Scientist: The target is the bacterial crossover junction endodeoxyribonuclease RuvC: MIVLGIEPGYAIVGWGVVDYQNTRFRPLAYGAITTPADMEFSARLERIYDEMSLILAKYKPQEASVEELFFTNNKTTGIGVGQARGVILLACRKAGVPVSEYTPMQVKQAVVGYGKAEKKQVMEMTKVLLSLPSVPKPDDTADALAMAICHGHCAGSLYSKLMRRG

The starting minibinder is: FPGDVVLKLKFDYGKYIAELKVNKDGFPLLNIESKDGEKLSFKIIAEILRYILKELEKDYKKSKYYKVMKDYLENQLEAIEKLA

This is the structural model for those sequences.
């Protein structure tokens, strides 16, 4: 099962594509979408949509995993992340890719086996589970890969989805 | 945790409680807690995983979920041992 993990943002959108087979993960690709602060905000949203659409077309994930929205004290930042997340969800919908959401505790539990795991523990497990030479940078990319691992562990097998095709 | 749980196993290991669930899709998921709320190191998680693997082999080897639980836990243990 090919899974796309996404950490929404508007300055940086982390993404990672993994192949989940027989309880094991293989990284296919990962990176970040970036938009400069001096770009008009609707143009930033357009870039996020266009680049996410290219990723979806290139890697053809069967499913996507998106981080749950966080509360923030900065209303401008929170609204911007929500708008970027909406654009990402639209891109997935138009590509026919179903999306699941996970809390930080669900990610920690799925990646480490311990729901109160520290971010460093999640990042180290992500590196080793994917056989990467180092923890990916920016942190948004590593977080997106952890989202993909979480979905692989939580979504069930391709067998189960085929059995539910009715 | 998506889907209905079809198997739920609990393990006591000193001050730690581990719960291994399998959903109707055959997907296993582990959760470990400390009874006193202490944060867990990779060394301690590895000890708990080794204990659970022994208990699975002893008491659950004939379960139809044994292979998927074992493969899941061994992959997690292999990863954690590189970090411990």
């Amino acid at each position: 099962m090919i899974v796309l993990g996404i950490e929404p943002g508007y300055a940086i959108v982390g993404w990672g594509v993994v192949d989940y087979q027989n309880t094991r993960f293989r990284p296919l690709a990962y990176g970040a979408i970036t938009t400069p602060a001096d770009m008009e905000f609707s143009a930033r949203l357009e870039r996020i949509y266009d680049e996410m659409s290219l990723i979806l077309a290139k890697y053809k994930p069967q499913e996507a995993s998106v981080e749950e929205l966080f509360f923030t004290n900065n209303k401008t930042t929170g609204i911007g992340v929500g708008q970027a997340r909406g654009v990402i969800l639209l891109a997935c919908r138009k590509a026919g890719v179903p999306v699941s959401e996970y809390t930080p505790m669900q990610v920690k539990q799925a990646v480490v086996g311990y729901g109160k795991a520290e971010k460093k523990q999640v990042m180290e497990m992500t590196k080793v589970l994917l056989s990467l030479p180092s923890v990916p940078k920016p942190d948004d990319t590593a977080d997106a890969l952890a989202m993909a691992i979480c979905h692989g562990h939580c979504a069930g097998s391709l067998y189960s989805k085929l059995m539910r095709r009715g | 945790f998506p889907g209905d749980v079809v198997l739920k196993l609990k393990f006591d290991y000193g001050k730690y409680i581990a719960e291994l669930k399998v959903n109707k899709d055959g997907f296993p998921l582990l959760n470990i807690e400390s009874k006193d709320g202490e944060k867990l190191s990779f060394k301690i998680i590895a000890e708990i995983l080794r204990y659970i693997l022994k208990e699975l082999e002893k008491d659950y080897k004939k379960s139809k979920y044994y292979k998927v639980m074992k493969d899941y836990l061994e992959n997690q243990l292999e990863a954690i041992e590189k970090l411990a």

Colleague: Every structure and binding outcome here is computed, with nothing measured.

Scientist: The first step is N31→Y/L40→I/D71→K. Binder N31 touches target Q109, L40 lies against target Y114, and D71 grazes target T23. Would this tighten or loosen the grip?

Colleague: Loosen it, by prediction. Y31 and I40 keep those partners, while K71 sits near the target's positive R24. Repulsion may contribute, but no mutation is isolated.

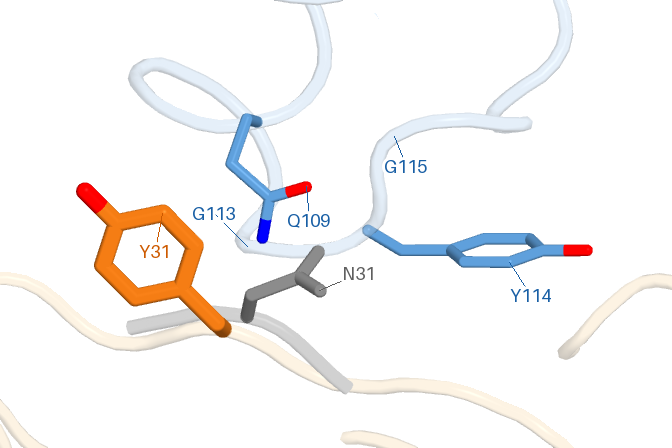
N31→Y near target Q109 and Y114, with the old side chain gray, the new orange and target residues blue. These views use one predicted model apiece and draw its polar contacts as dashes; only those that persist from model to model count as bonds in the text.

Scientist: L40→G removes the side chain resting on target Y114. I only have budget for variants that improve binding. Does it qualify?

Colleague: It doesn't; predicted binding goes down. The backbone hydrogen bond to target Q121 survives, so the likely cost is lost packing against Y114, or a floppier loop.

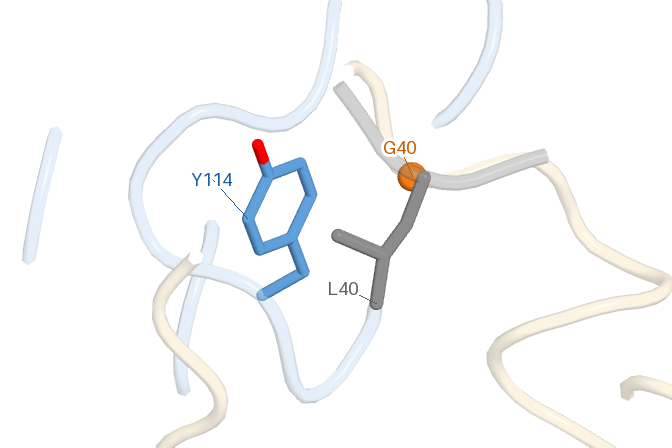
L40→G beside target Y114.

Scientist: Binder F27 nestles among target Y20, H153, C154 and G156. Does F27→K improve binding?

Colleague: Yes, in the prediction, and this becomes the working design. K27 hydrogen-bonds to the backbone of target G152, while binder P28 and L29 gain contact with target T23 and C154, respectively. A flexible chain ending in a hydrogen-bond donor may fit here better than a ring.

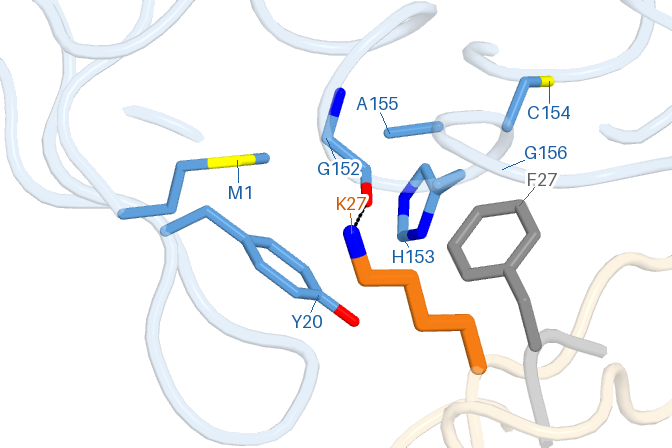
F27→K among target Y20, G152, H153 and C154.

Scientist: Binder K39 forms a salt bridge with target E118. How does K39→E alter recognition?

Colleague: Predicted recognition is essentially unchanged, so K39 stays. E39 faces a like charge without evident penalty, suggesting this loop's salt bridge contributes little.

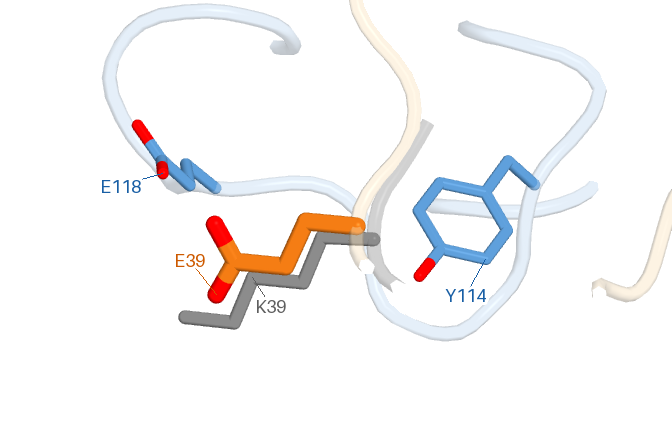
K39→E near target Y114 and E118.

Scientist: Q76, on the binder's second helix, hydrogen-bonds to the backbone of target V111. Does Q76→K leave affinity intact?

Colleague: Yes, modelled affinity is intact but no better, so Q76 stays. Lysine bonds to the backbone at target A110 and V111, probably just substituting one donor for another.

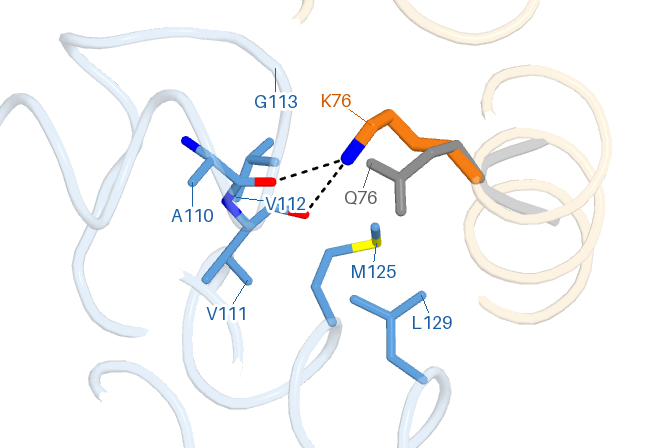
Q76→K beside target A110 and V111.

Scientist: Binder N31 contacts target Q109, S41 skims target Q121, and N75 hydrogen-bonds to target R24. Does N31→T/S41→T/N75→E show enhanced affinity over the working design?

Colleague: No, predicted affinity is greatly diminished. The threonines keep the old contacts, and E75 forms a salt bridge with target R24 and reaches L129. These contacts don't explain the drop.

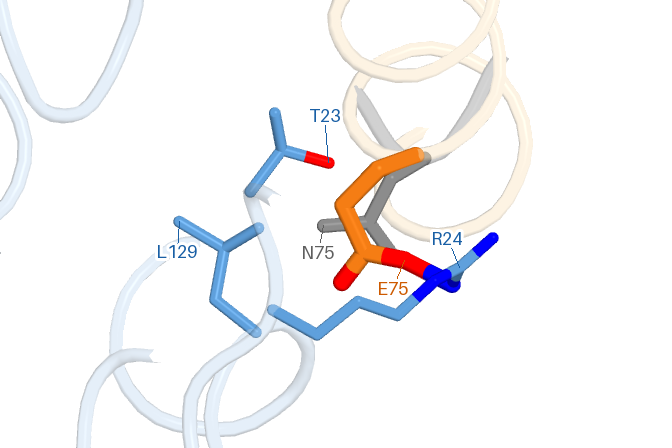
N75→E near target T23, R24 and L129.

Scientist: N23, on the binder's second strand, hydrogen-bonds to the backbone of target A155. Would N23→T tighten or loosen the grip?

Colleague: Neither, the prediction suggests, and N23 stays. The threonine has no lasting target contact, so that bond looks dispensable.

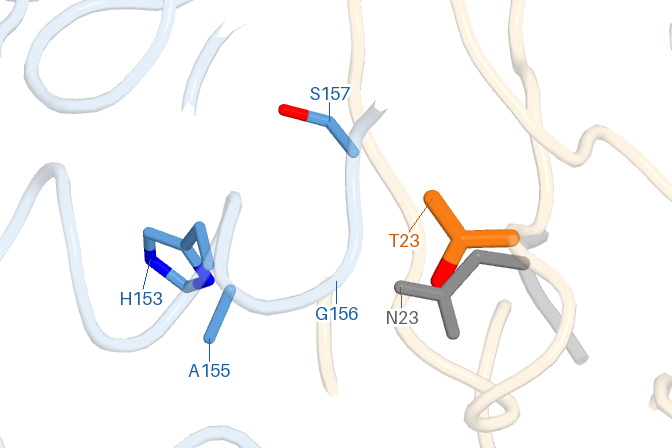
Binder N23→T near target A155 and S157.

Scientist: Next is K27→A/S41→R/Q76→W/K82→Y. Binder K27 and Q76 bond to the target backbone, S41 skims target Q121, and K82 rests on target V128. Does this earn a place in my budget?

Colleague: It doesn't; computed binding falls steeply. R41 and Y82 keep similar contacts, but A27 loses the bond to target G152, and W76 lies along target A110 to G113 and H153 without bonding to V111. Trading hydrogen bonds for bulk may contribute.

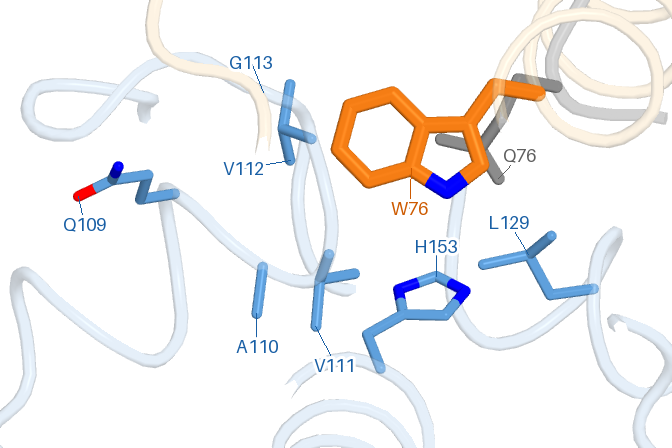
Q76→W among target A110, V111, V112 and H153.

Scientist: Binder D25 brushes target A155 and G156, I80 contacts target M125, and K27 and Q76 hold their backbone partners. Does D25→V/K27→Y/Q76→W/I80→W improve binding?

Colleague: No, it makes predicted binding much worse. V25 meets target S157, and Y27 loses the bond to target G152. The tryptophans bond to the backbone at target V111 and V112, but the binder shifts position, perhaps to accommodate their bulk.

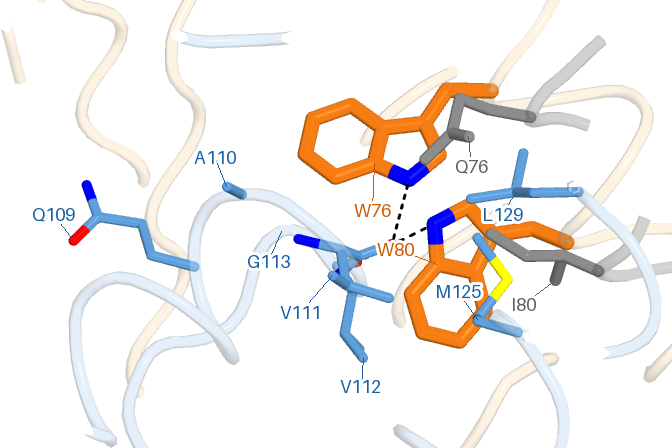
Q76→W/I80→W near target V111, V112 and M125.

Scientist: Binder F1 has no stable target contact, while N75 bonds to target R24 and Q76 to target V111. How does F1→M/N75→Y/Q76→Y alter recognition?

Colleague: Predicted recognition improves, and all three join the working design. Binder M1 stays free. Y75 lies against target T23, R24, F25 and L129, bonding to the backbones of F25 and L129. Y76 contacts target M125 and L129 and bonds to H153 and the A110 backbone. Tyrosine plausibly suits both sites by combining ring packing with a hydroxyl, though neither mutation is isolated.

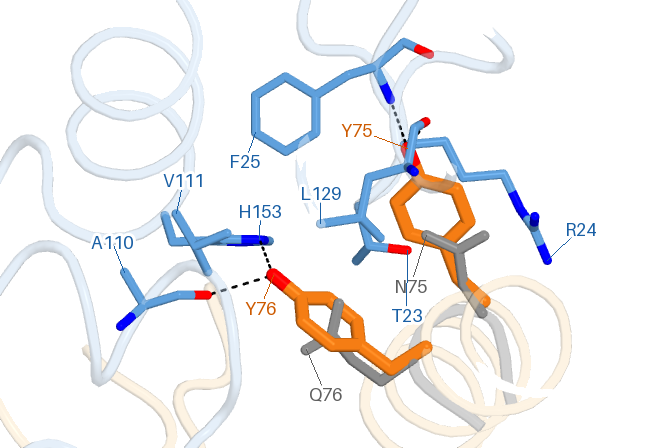
N75→Y/Q76→Y among target F25, A110, L129 and H153.

Scientist: Binder D4 bonds to the backbone of target L158, L29 touches target A110 and C154, and K39 pairs with target E118. Does D4→E/L29→I/K39→I leave affinity intact?

Colleague: No, expected affinity drops. E4 disengages, I29 loses target C154, and I39 touches E118 without a salt bridge. Since reversing the charge at 39 is tolerated, the other mutations seem likelier causes.

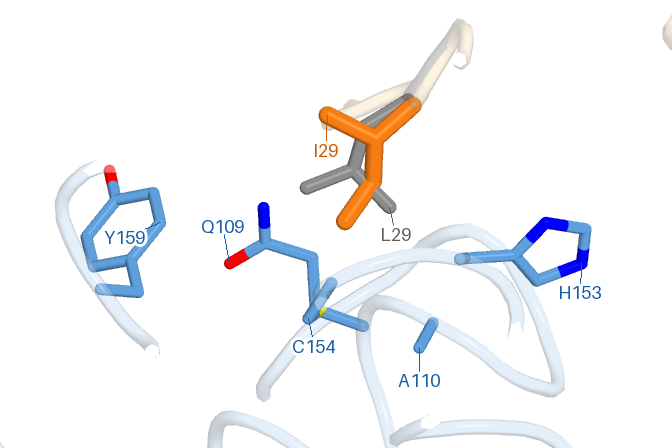
L29→I near target A110 and C154.

Scientist: Binder D4 holds target L158, I32 pairs backbone to backbone with target G113, and F42, on the first helix, covers target Q121, E124 and M125. Does D4→N/I32→Y/F42→N enhance affinity?

Colleague: No, modelled affinity is diminished. Y32 keeps the pairing, but N4 only brushes the target, and N42 just hydrogen-bonds to target Q121. Losing the aromatic cover or D4's hold could explain it.

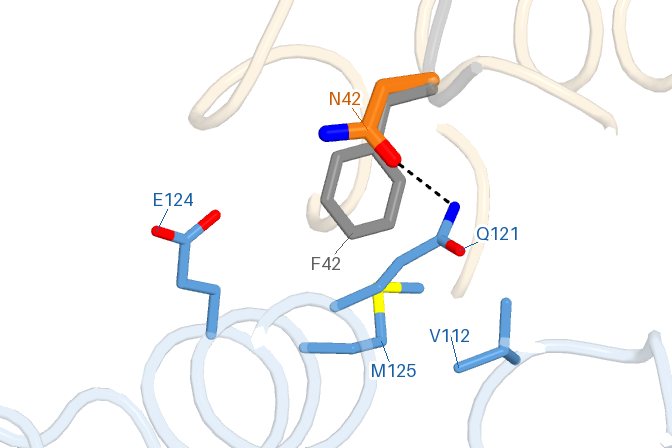
F42→N beside target Q121, E124 and M125.

Scientist: Binder G3 and K21 lack steady target partners; on the third strand, N31 touches target Q109 and I32 pairs with target G113. Would G3→N/K21→G/N31→D/I32→S tighten or loosen the grip?

Colleague: Tighten it, as modelled, and all four enter the working design. N3 grazes target L158 and G21 remains free. D31 adds a hydrogen bond to the backbone of target G115, and S32 to that of G113. Small polar groups may suit this target loop, though binder P2 also gains contact with target S157 and Y159.

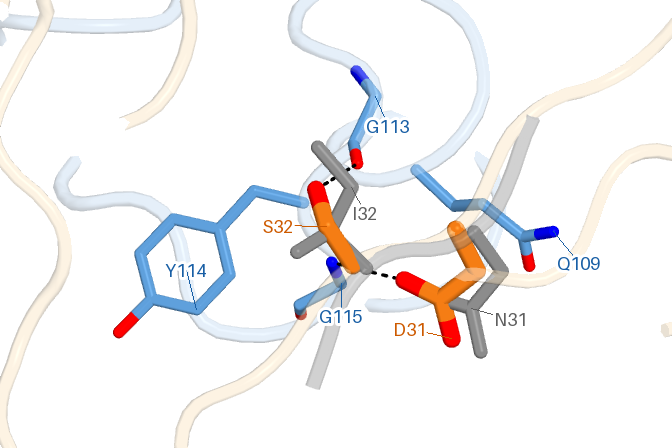
N31→D/I32→S along target Q109, G113 and G115.

Scientist: Now L29→E/L40→A/Y75→I/A79→L. Binder L29 contacts target Q109, A110, C154 and Y159; L40 meets target Y114; Y75 bonds to target F25 and L129; and A79 touches target V128 and L129. Is this worth my budget?

Colleague: It isn't; predicted binding goes down sharply. A40 and L79 still touch those partners, but E29 and I75 lose nearly all contact. Putting charge on a largely nonpolar patch and removing the tyrosine are both plausible causes.

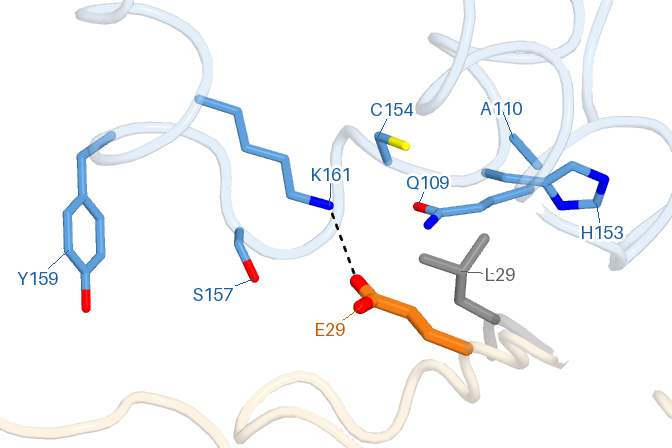
L29→E near target A110, C154, S157 and Y159.

Scientist: Binder N23 bonds to target A155, D25 brushes the same loop, L40 meets target Y114, and I80 meets target M125. Does N23→T/D25→S/L40→I/I80→A improve binding?

Colleague: No, it's predicted to be roughly neutral, so the working design stands. The threonine touches target S157, S25 stays peripheral, and I40 preserves leucine's contacts. A80 scarcely reaches target M125, but binder A79 now does, perhaps compensating.

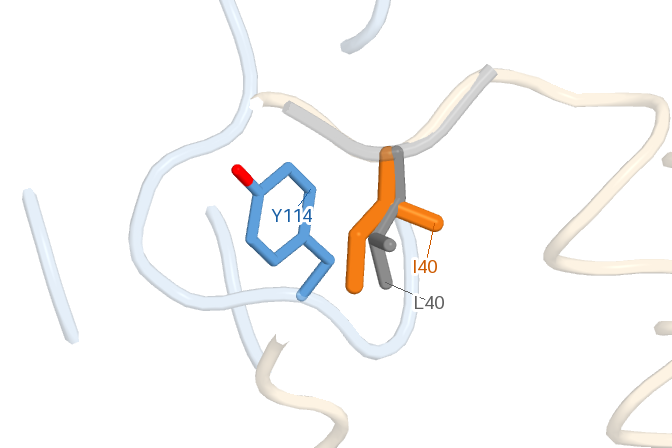
L40→I beside target Y114.

Scientist: Binder L30 rests on target G113, L40 on target Y114, and Y72 on target T23 and H153. How does L30→I/L40→V/Y72→N alter recognition?

Colleague: Computed recognition worsens greatly. V40 keeps its contacts, but I30 only skims the target and N72 loses target H153. Thinner packing at those sites is a likely reason.

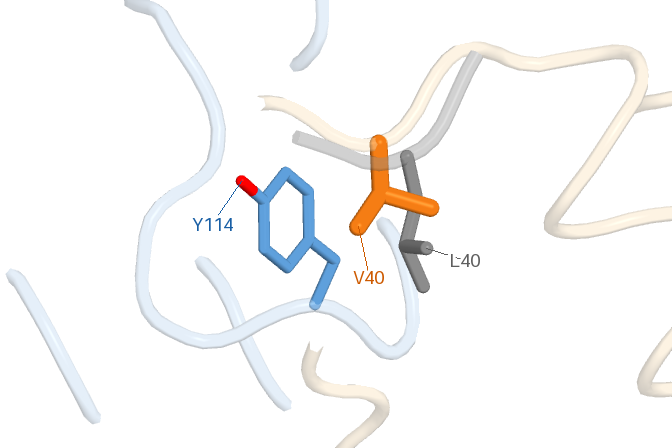
L40→V beside target Y114.

Scientist: Binder F42 covers target Q121, E124 and M125, K82 touches target V128, and L83 meets target E124 and V128. Does F42→A/K82→R/L83→S leave affinity intact?

Colleague: No, predicted affinity drops heavily. R82 retains its contact, but A42 and S83 hardly reach that target helix, which probably needs larger hydrophobic side chains against it.

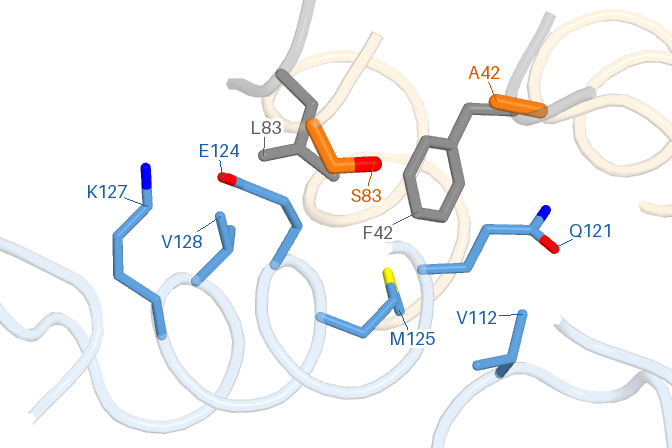
F42→A/L83→S facing target Q121, E124, M125 and V128.

Scientist: Which design is best overall?

Colleague: The one carrying F1→M/G3→N/K21→G/F27→K/N31→D/I32→S/N75→Y/Q76→Y. It is predicted to bind far better than the start, with a confidently modelled interface: MPNDVVLKLKFDYGKYIAELGVNKDGKPLLDSESKDGEKLSFKIIAEILRYILKELEKDYKKSKYYKVMKDYLEYYLEAIEKLA

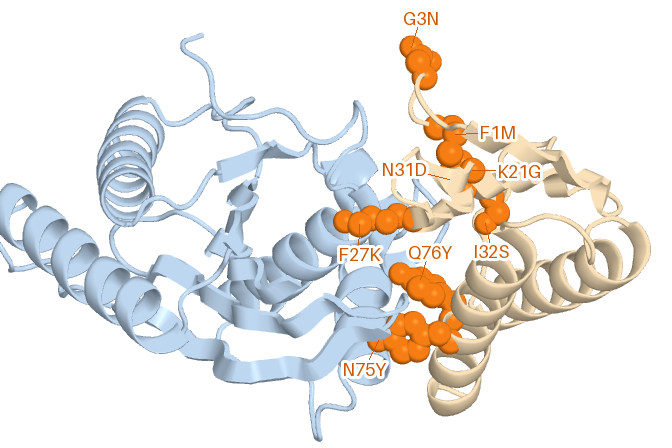
The final complex, with the target pale blue, the binder pale orange and side chains differing from the start as orange spheres.

Scientist: What does this target want from a binder?

Colleague: The predictions favor side chains that hydrogen-bond to the target's backbone: lysine at binder position 27, small polar residues at 31 and 32, and tyrosines at 75 and 76, whose rings also press against target L129. Only K27's benefit is isolated. They also favor keeping hydrophobic packing from binder L29, L30 and Y72, from L40 against target Y114, and from F42 and L83 along the target helix spanning Q121 to V128. Binder positions 23 and 39 look tolerant.

They disfavor glycine at binder position 40. With less certainty, because these mutations come in groups, they also disfavor tryptophan at 76, charge at 29, replacing D4, and shrinking 42, 72, 75 or 83.